# Side-chain replacements in a minibinder against 8-oxo-dGTP diphosphatase

The target is a bacterial 8-oxo-dGTP diphosphatase, a type of enzyme that hydrolyses an oxidized nucleotide before it can enter DNA.

Target sequence: MKRMKIATAAIISRNGKYLIAKRKVGGIVGGKWEFPGGKVDGDESPKGALARELNEELDINANVGEIFDEHVHRYSTGTIKCLAYKIDFFTGKIELKEHDELRWVFPREFDKIDFVGNDKPICKKIRKLYS

Starting binder sequence: SLEKELSKMSFDELLKLLKENANGKPEIVNAIIKALIKAAKTVEDAKKFKSFLEENEQFAGVLDFLYNSFAKTATPEEVKELN

Predicted structure:
């Protein structure tokens, strides 16, 4: 098998709304929306990687909970396995560090939001649970 | 392990420990918070924890978890009182 990259995504919810972030302009998916997260580096665990990414991107210290979704996504540049985890809680104040915008949105708003392709399966699963 | 030692402590001991370690290592702080959530079995304890979380902006991200965890085993009346 070619080396498959693993990406993580954080499901952070509050009062029925979900935290999403707009990627900085540039690159293949620049300017699109995503659930915060990132790639697993080296030998780190997926949960460890997600906690690290949330600290780097949002300045929070997250307690990563149970897996919410697992899927494989193909980009023109390769294939990624996406592991989406529920966030039990976090400490610290969310700060915008690496994204252009943060937004708390209801699942019913997802259709109007230009999500990266990798996160569209997550959106569908959330909507199914909420609806 | 730290989780084992924390599980032996009372709610009041854990809350004191959190106050003493609020600016400590995130792994330690998060472990104490998890133990407090598990220990908050009465509405009185949940209210104490809620008050502390509300007074400390860095812990505001714990409020929903406290509420949801307490609601799993609490009566509807107790859940209403916490809110």
């Amino acid at each position: 098998m070619k080396r498959m990259k693993i990406a993580t995504a954080a499901i952070i919810s509050r009062n029925g709304k979900y935290l999403i972030a707009k990627r900085k302009v540039g690159g293949i998916v620049g300017g699109k929306w995503e659930f915060p997260g990132g790639k697993v580096d080296g030998d780190e665990s997926p949960k460890g990687a997600l906690a690290r990414e949330l600290n780097e991107e949002l300045d929070i210290n997250a307690n990563v909970g149970e897996i919410f979704d697992e899927h494989v996504h193909r980009y023109s540049t390769g294939t990624i396995k996406c592991l989406a985890y529920k966030i039990d809680f976090f400490t610290g104040k969310i700060e915008l560090k690496e994204h252009d915008e943060l937004r708390w949105v209801f699942p019913r708003e997802f259709d109007k939001i230009d999500f990266v392709g990798n996160d569209k399966p997550i959106c569908k699963k959330i909507r199914k649970l909420y609806s | 392990s730290l989780e084992k030692e924390l599980s032996k402590m009372s709610f009041d001991e854990l809350l004191k420990l959190l106050k003493e370690n609020a600016n400590g290592k995130p792994e330690i702080v998060n472990a104490i918070i998890k133990a407090l959530i598990k220990a908050a079995k009465t509405v009185e304890d949940a209210k104490k924890f809620k008050s502390f979380l509300e007074e400390n902006e860095q812990f505001a991200g714990v409020l929903d978890f406290l509420y949801n965890s307490f609601a799993k085993t609490a009566t509807p009346e107790e859940v209403k009182e916490l809110n």

The site consists mainly of β-strand residues and spans three target segments: Ser13 to Asn15, Asn61 to Asn63, and Asp88 to Lys93. The 83-residue binder meets it with helices 3 and 5. All structures and binding changes are computed rather than measured, and reflect how a predictive model rates each interface. Each variant is made from the best design so far, called the incumbent, and compared with it.

## 1. S51T

Binder Ser51, in helix 4, has no lasting contact with the target. S51T is evaluated for its effect on binding, and the prediction is neutral. Threonine likewise stays clear of the target, so its extra methyl group probably has little to act on. The starting design remains the incumbent.

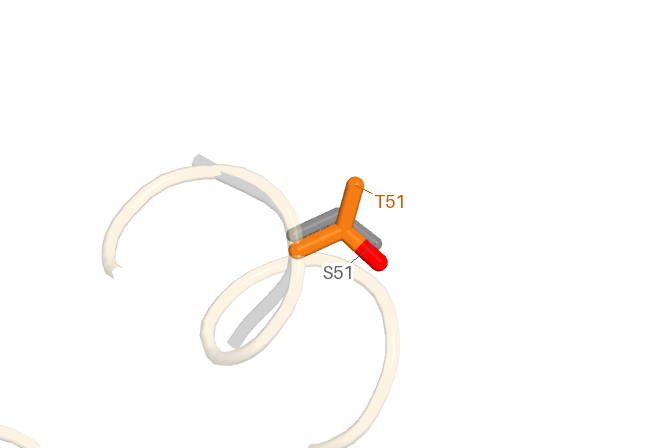
S51T is shown with the old side chain gray and the new one orange; target residues, blue in the close-ups, are here too distant to draw. Dashes in these pictures mark polar contacts in a single prediction; the text goes by what most predictions agree on, which may be fewer bonds.

## 2. P26N

Binder Pro26, in helix 3, rests against target Asn61. If P26N is made, the binder is predicted to bind far worse. The variant cannot be placed reliably on the target, so its contacts are unknown. Proline may supply both a compact nonpolar surface and a backbone restraint that asparagine lacks. Pro26 is retained.

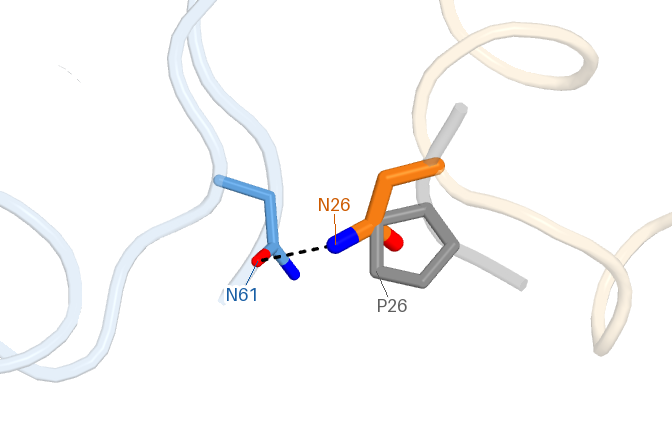
P26N is shown beside target Asn61.

## 3. F65L

Binder Phe65, in helix 5, lies against target Asp88 and Phe89. Checked in silico, F65L looks like a downgrade. Leucine still reaches Phe89 but loses Asp88, while binder Gln58 gains packing against target Gly92. A broad aromatic ring probably covers this stretch of strand better than a smaller, branched side chain. Phe65 stays.

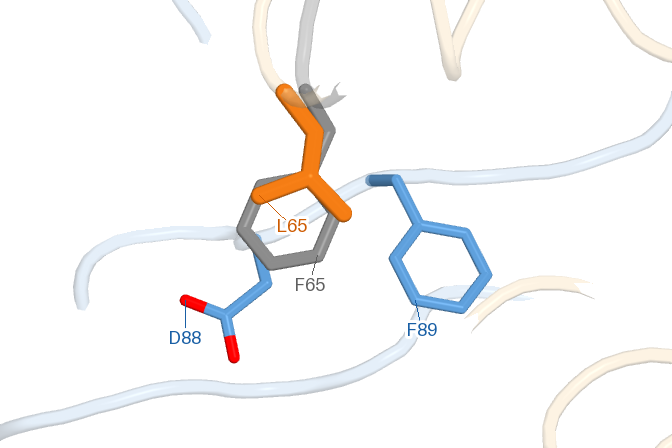
F65L is shown with target Asp88 and Phe89.

## 4. D64Y

Binder Asp64, in helix 5, only grazes target Ser13, Arg14 and Asn15. With D64Y, the binder is expected to bind less avidly. Tyrosine settles against Arg14, and binder Ile37 gains contact with target Phe89. The added packing may not repay the loss of a negative charge near the arginine. The replacement is dropped.

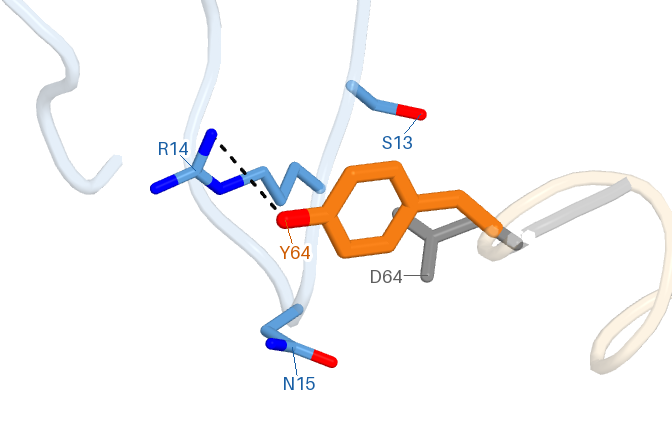
D64Y is shown near target Ser13, Arg14 and Asn15.

## 5. N30I

Binder Asn30, in helix 3, contacts target Phe89. When N30I is put into the binder, predicted affinity rises. Isoleucine touches target Asn61 as well as Phe89, and binder Gly61 gains a main-chain hydrogen bond with the backbone of target Phe90. Bridging the two target segments may help seat both binder helices. This variant becomes the incumbent.

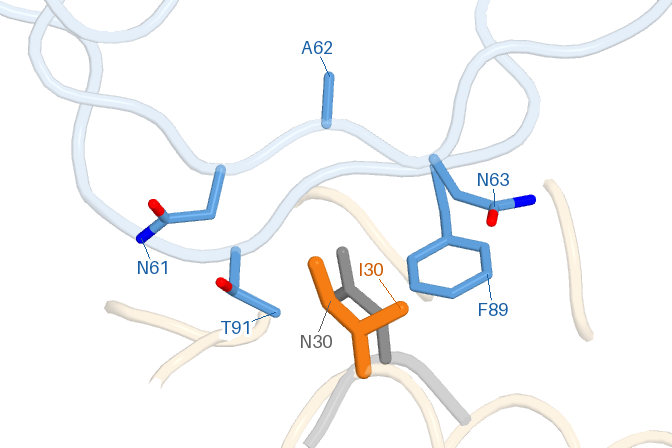
N30I is shown among target Asn61, Ala62, Asn63, Phe89 and Thr91.

## 6. I30V

Binder Ile30 now spans target Asn61 and Phe89. Introduced into the incumbent, I30V produces a large loss in predicted binding. Valine, one carbon smaller, keeps Phe89 but touches target Asn63 in place of Asn61. Reaching Asn61 may therefore matter, although this modest shift hardly explains the size of the loss. Ile30 is kept.

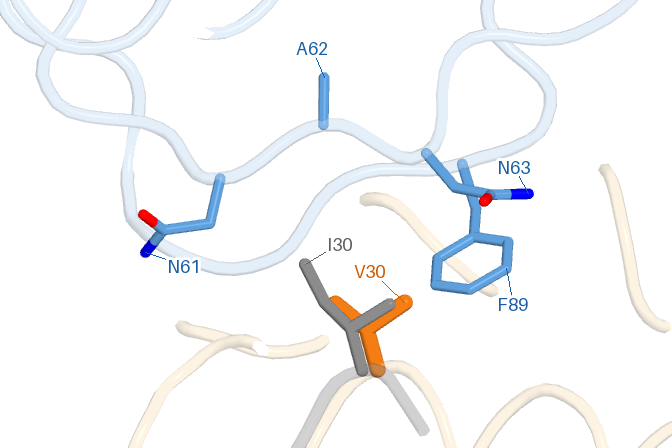
I30V is shown with target Asn61, Ala62, Asn63 and Phe89.

## 7. I30Y

A large phenolic ring replaces binder Ile30, which touches target Asn61 and Phe89. I30Y is evaluated for binding, and the prediction is strongly unfavorable. No dependable bound arrangement emerges. Tyrosine may be too long for the space between the target segments, but there are no reliable contacts to confirm this. The incumbent stands.

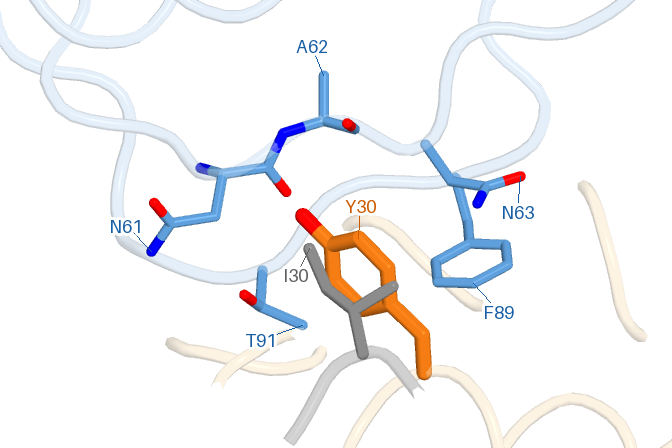
I30Y is shown with target Asn61, Ala62, Asn63, Phe89 and Thr91.

## 8. T73I

Binder Thr73 lies in helix 5 and makes no persistent target contact. If T73I is made, the binder is predicted to bind better. Isoleucine makes none either, so the contacts do not explain the gain. An indirect effect on helix stability or internal packing is possible. T73I is carried forward alongside N30I.

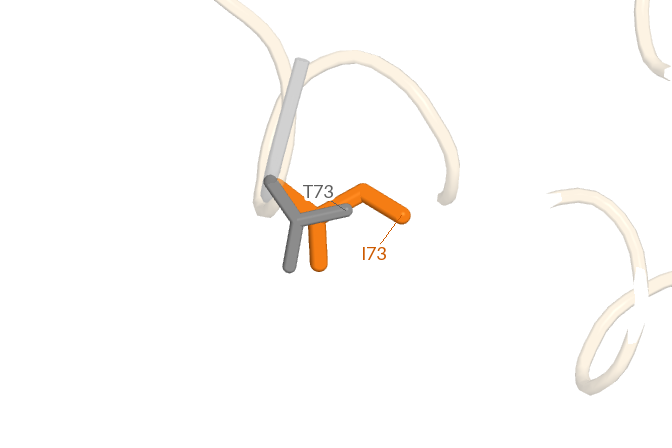
T73I is shown with no target residue near enough to draw.

## 9. K34H

Binder Lys34, in helix 3, leans on target Phe89. Checked computationally, K34H looks like a step down in binding. Histidine only brushes the phenyl ring. The useful part of lysine here is probably its aliphatic stem, whose nonpolar contact the rigid, more polar imidazole reproduces poorly. Lys34 is retained.

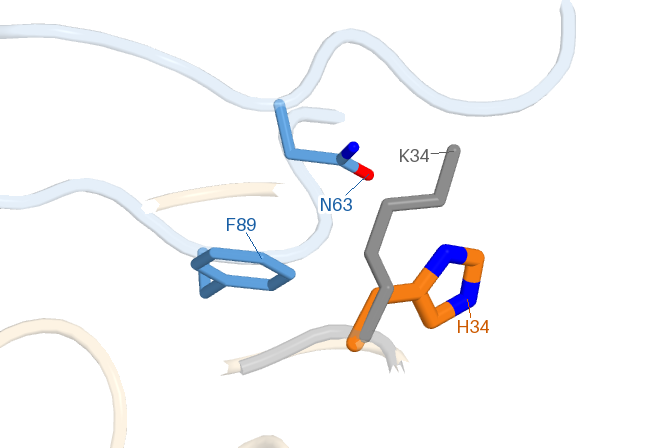
K34H is shown beside target Asn63 and Phe89.

## 10. F65Y

This replacement adds a hydroxyl to binder Phe65, whose ring covers target Asp88 and Phe89. With F65Y, the binder is expected to bind much as before. Tyrosine preserves both contacts, whereas leucine keeps only one, suggesting that the ring does the work and the hydroxyl adds little. The incumbent keeps Phe65.

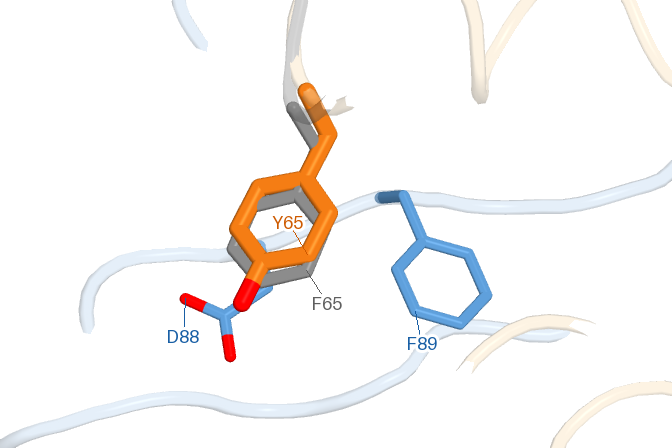
F65Y is shown with target Asp88 and Phe89.

## 11. I30F+G61A

In the present incumbent, binder Ile30 touches target Asn61, Asn63 and Phe89. Binder Gly61, in helix 5, shares a backbone hydrogen bond with target Phe90. When I30F+G61A is put into the binder, computed affinity falls.

Phenylalanine keeps the isoleucine's partners and adds target Ala62, while the new alanine presses against Phe90 without the hydrogen bond. Losing that bond could outweigh the added packing, but the two replacements cannot be judged separately. Neither is kept.

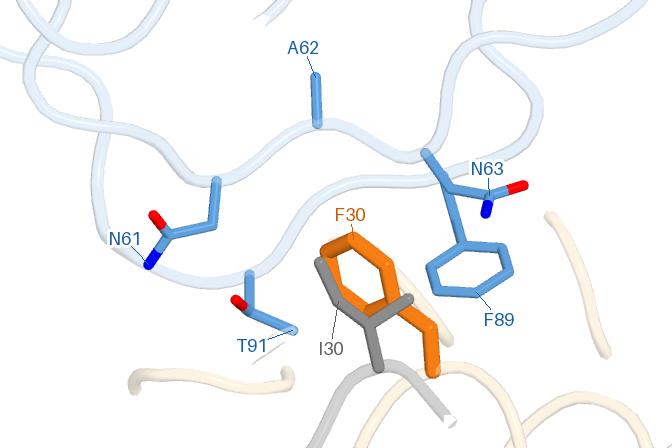
I30F is shown among target Asn61, Ala62, Asn63, Phe89 and Thr91.

## 12. G61V

Here binder Gly61, the backbone partner of target Phe90, is replaced alone. Introduced into the incumbent, G61V produces a large loss in modelled binding, and the variant has no well-defined position on the target. Together with the bond lost in the alanine variant, this suggests that the two backbones approach too closely to admit a side chain. Glycine stays.

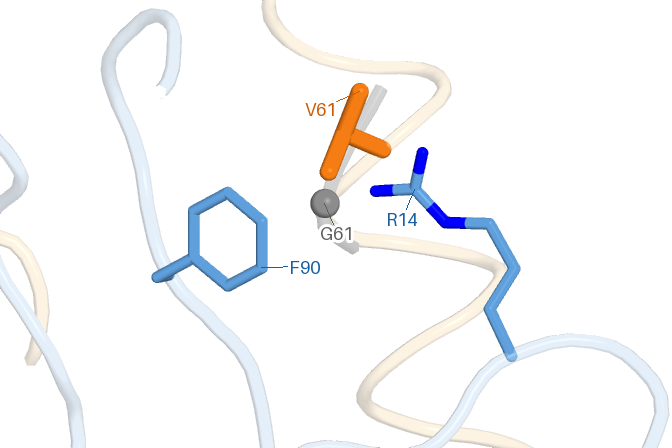
G61V is shown with target Arg14 and Phe90, the variant being superimposed on the earlier design's pose.

## 13. E57R

Binder Glu57, in helix 5, lies against target Lys93 and forms a salt bridge with it. E57R is assessed for its effect on binding, and the prediction is unfavorable. Arginine puts a positive charge close to the lysine, probably turning an attraction into a repulsion. Glu57 is retained.

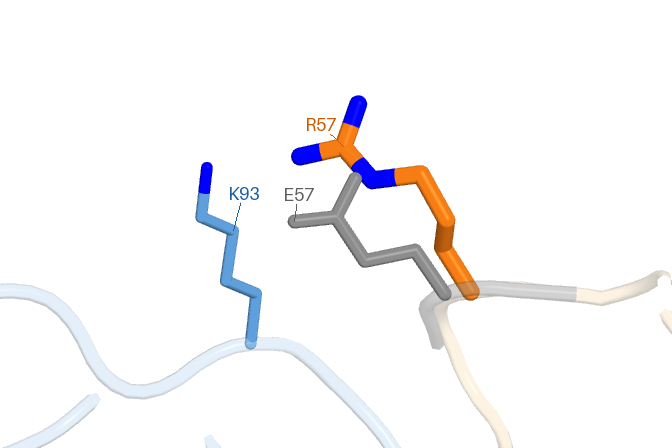
E57R is shown next to target Lys93.

## 14. I33P

Binder Ile33, within helix 3, contacts target Phe89. If I33P is made, the binder is predicted to bind much more weakly. Proline still touches Phe89, and binder Ile30 even gains target Ala62, so lost contacts do not explain the result. Proline lacks the amide hydrogen needed inside a helix and probably destabilizes this one. Ile33 stays.

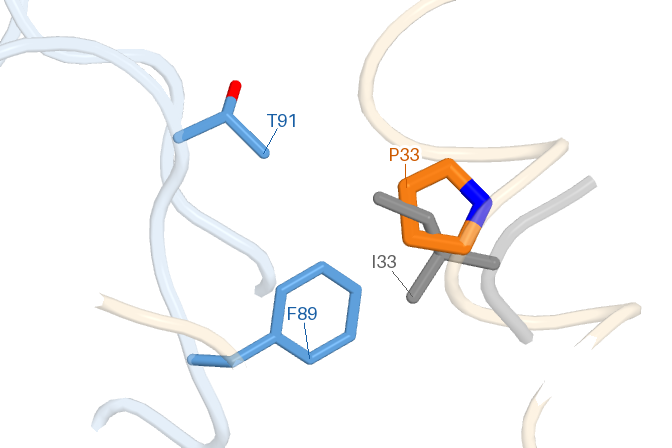
I33P is shown with target Phe89 and Thr91.

## 15. I30H+L63I

Binder Ile30 contacts target Asn61, Asn63 and Phe89, whereas binder Leu63, in helix 5, has no regular target partner. Checked in silico, I30H+L63I looks like an upgrade.

Histidine packs against target Asn61, Ala62, Asn63 and Phe89, and forms hydrogen bonds to the Asn61 backbone and to target Thr91. Binder Ile63 remains out of contact. A compact ring with polar nitrogens plausibly suits this partly polar surface, making bonds that phenylalanine cannot while taking less room than tyrosine. An indirect contribution from L63I cannot be excluded, however. Both replacements enter the incumbent, which retains T73I.

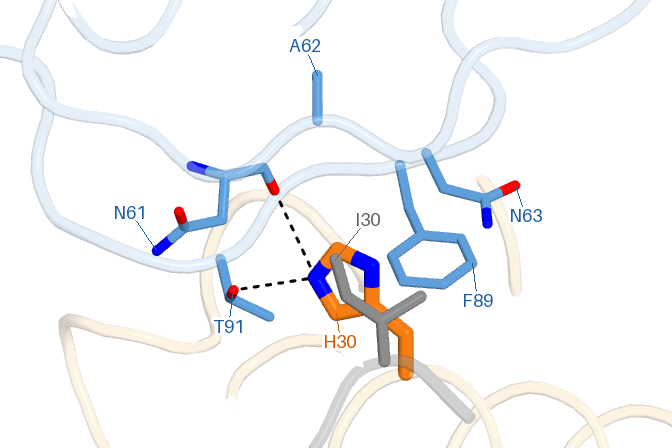
I30H is shown among target Asn61, Ala62, Asn63, Phe89 and Thr91.

## 16. V29I+K34L

In binder helix 3, Val29 skims target Thr91 and Lys34 rests on target Phe89. With V29I+K34L, the binder is expected to bind about as avidly as before. Ile29 remains at the fringe of Thr91, and Leu34 maintains the Phe89 contact. This fits a need for aliphatic surface more than charge at position 34, although opposing effects could cancel. Neither replacement is adopted.

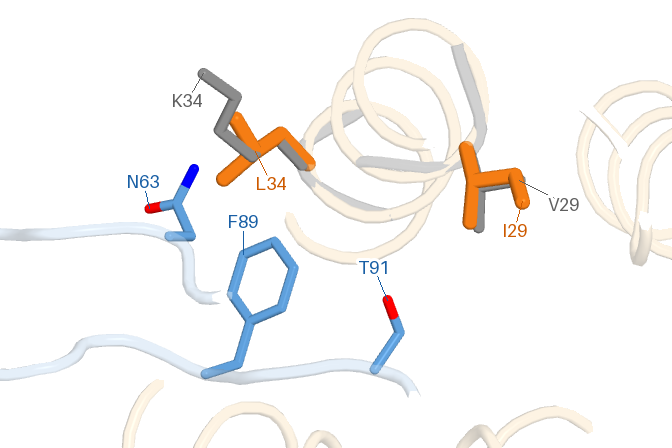
V29I+K34L is shown with target Asn63, Phe89 and Thr91.

## 17. N83Q

Binder Asn83, in the C-terminal loop, makes no sustained target contact. When N83Q is put into the binder, predicted affinity holds. Glutamine also stays out of the interface, where a slightly longer amide presumably matters little. The incumbent is unchanged.

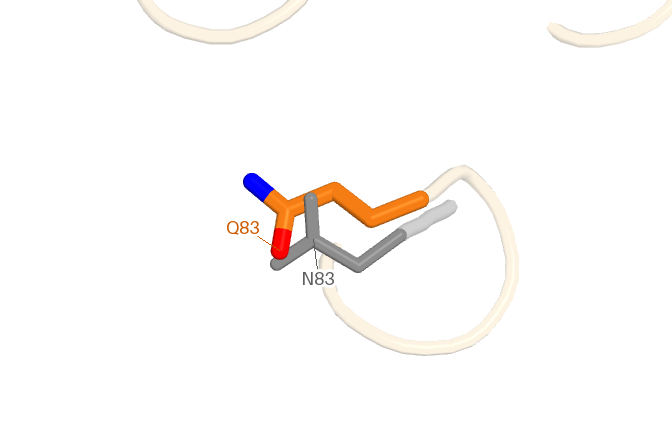
N83Q is shown with no target residue within drawing range.

## 18. V29F

Binder Val29 has only marginal contact with target Thr91. Introduced into the incumbent, V29F produces a loss in predicted binding. Phenylalanine packs against Thr91, but neighboring binder His30 loses its contacts with target Ala62 and Asn63. The bulky ring may gain its own contact at the cost of shifting the histidine. Val29 is kept.

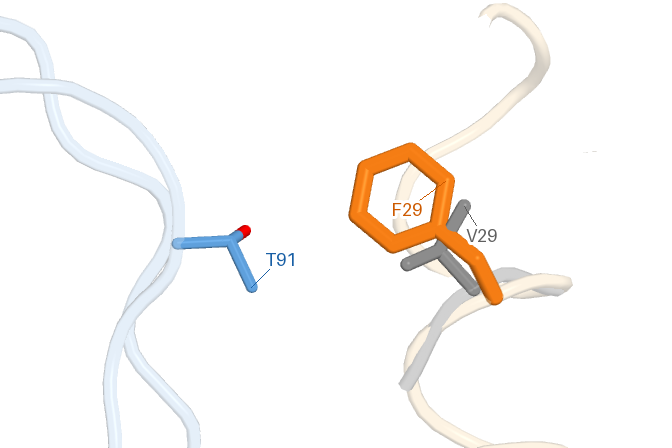
V29F is shown beside target Thr91.

## 19. K34V+Q58Y

Binder Lys34 touches target Phe89, and binder Gln58, in helix 5, shares a backbone hydrogen bond with target Gly92. K34V+Q58Y is evaluated for binding, and the prediction is neutral.

Valine preserves the Phe89 contact. Tyrosine retains the backbone bond, lies against target Thr91 and Gly92, and adds a hydrogen bond to Thr91. These additions bring no net benefit, perhaps because burying polar groups or shortening residue 34 offsets them. The incumbent stands.

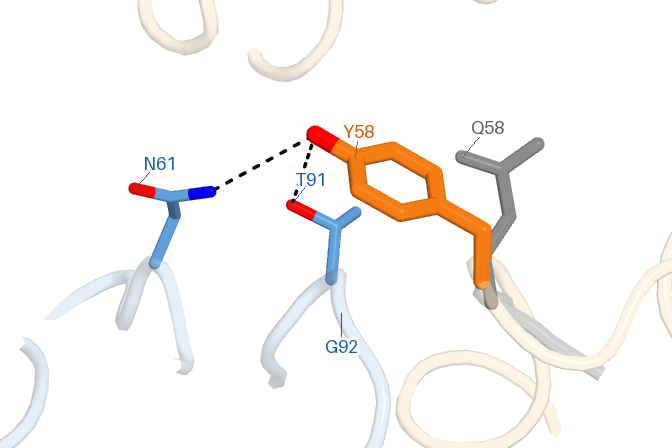
Q58Y is shown with target Asn61, Thr91 and Gly92.

## The best design and what the target favors

The best design is variant 15, which differs from the start by N30H+L63I+T73I. It is predicted to bind far better than the starting design, and its interface is modelled with confidence.

Final binder sequence: SLEKELSKMSFDELLKLLKENANGKPEIVHAIIKALIKAAKTVEDAKKFKSFLEENEQFAGVIDFLYNSFAKIATPEEVKELN

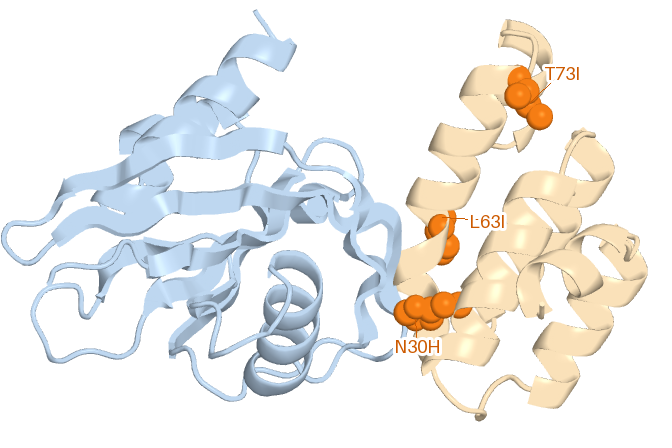
The final complex is shown with the target pale blue, the binder pale orange and the side chains that differ from the start as orange spheres.

The predictions favor a binder that surrounds target Phe89, here with His30, Ile33, Lys34, Val62 and Phe65. Binder position 30 does best when it also reaches target Asn61. Isoleucine serves, and histidine, tested only with L63I, adds hydrogen bonds to both target segments. Binder position 65 favors an aromatic ring, while position 34 appears to need aliphatic surface, supplied by lysine or, in paired replacements, by leucine or valine.

Around this center, binder Gln58 and Gly61 bond backbone to backbone with target Gly92 and Phe90, respectively, and glycine appears necessary for the close approach. The predictions also favor binder Pro26 against target Asn61, and acidic residues facing the target's basic ones. Binder Glu57 pairs with target Lys93, and in the final design binder Asp64 rests on target Arg14 and bonds to the backbone of target Asn15. Away from the interface, binder Ile73 helps for reasons the contacts leave open.

In the binder, the predictions disfavor valine or tyrosine at position 30, phenylalanine at 29, histidine at 34, leucine at 65, a side chain at 61, proline at 33 and loss of either interface acid. Added contacts are no assurance of better predicted binding, particularly when they cost a backbone hydrogen bond, a complementary charge or a neighbor's packing.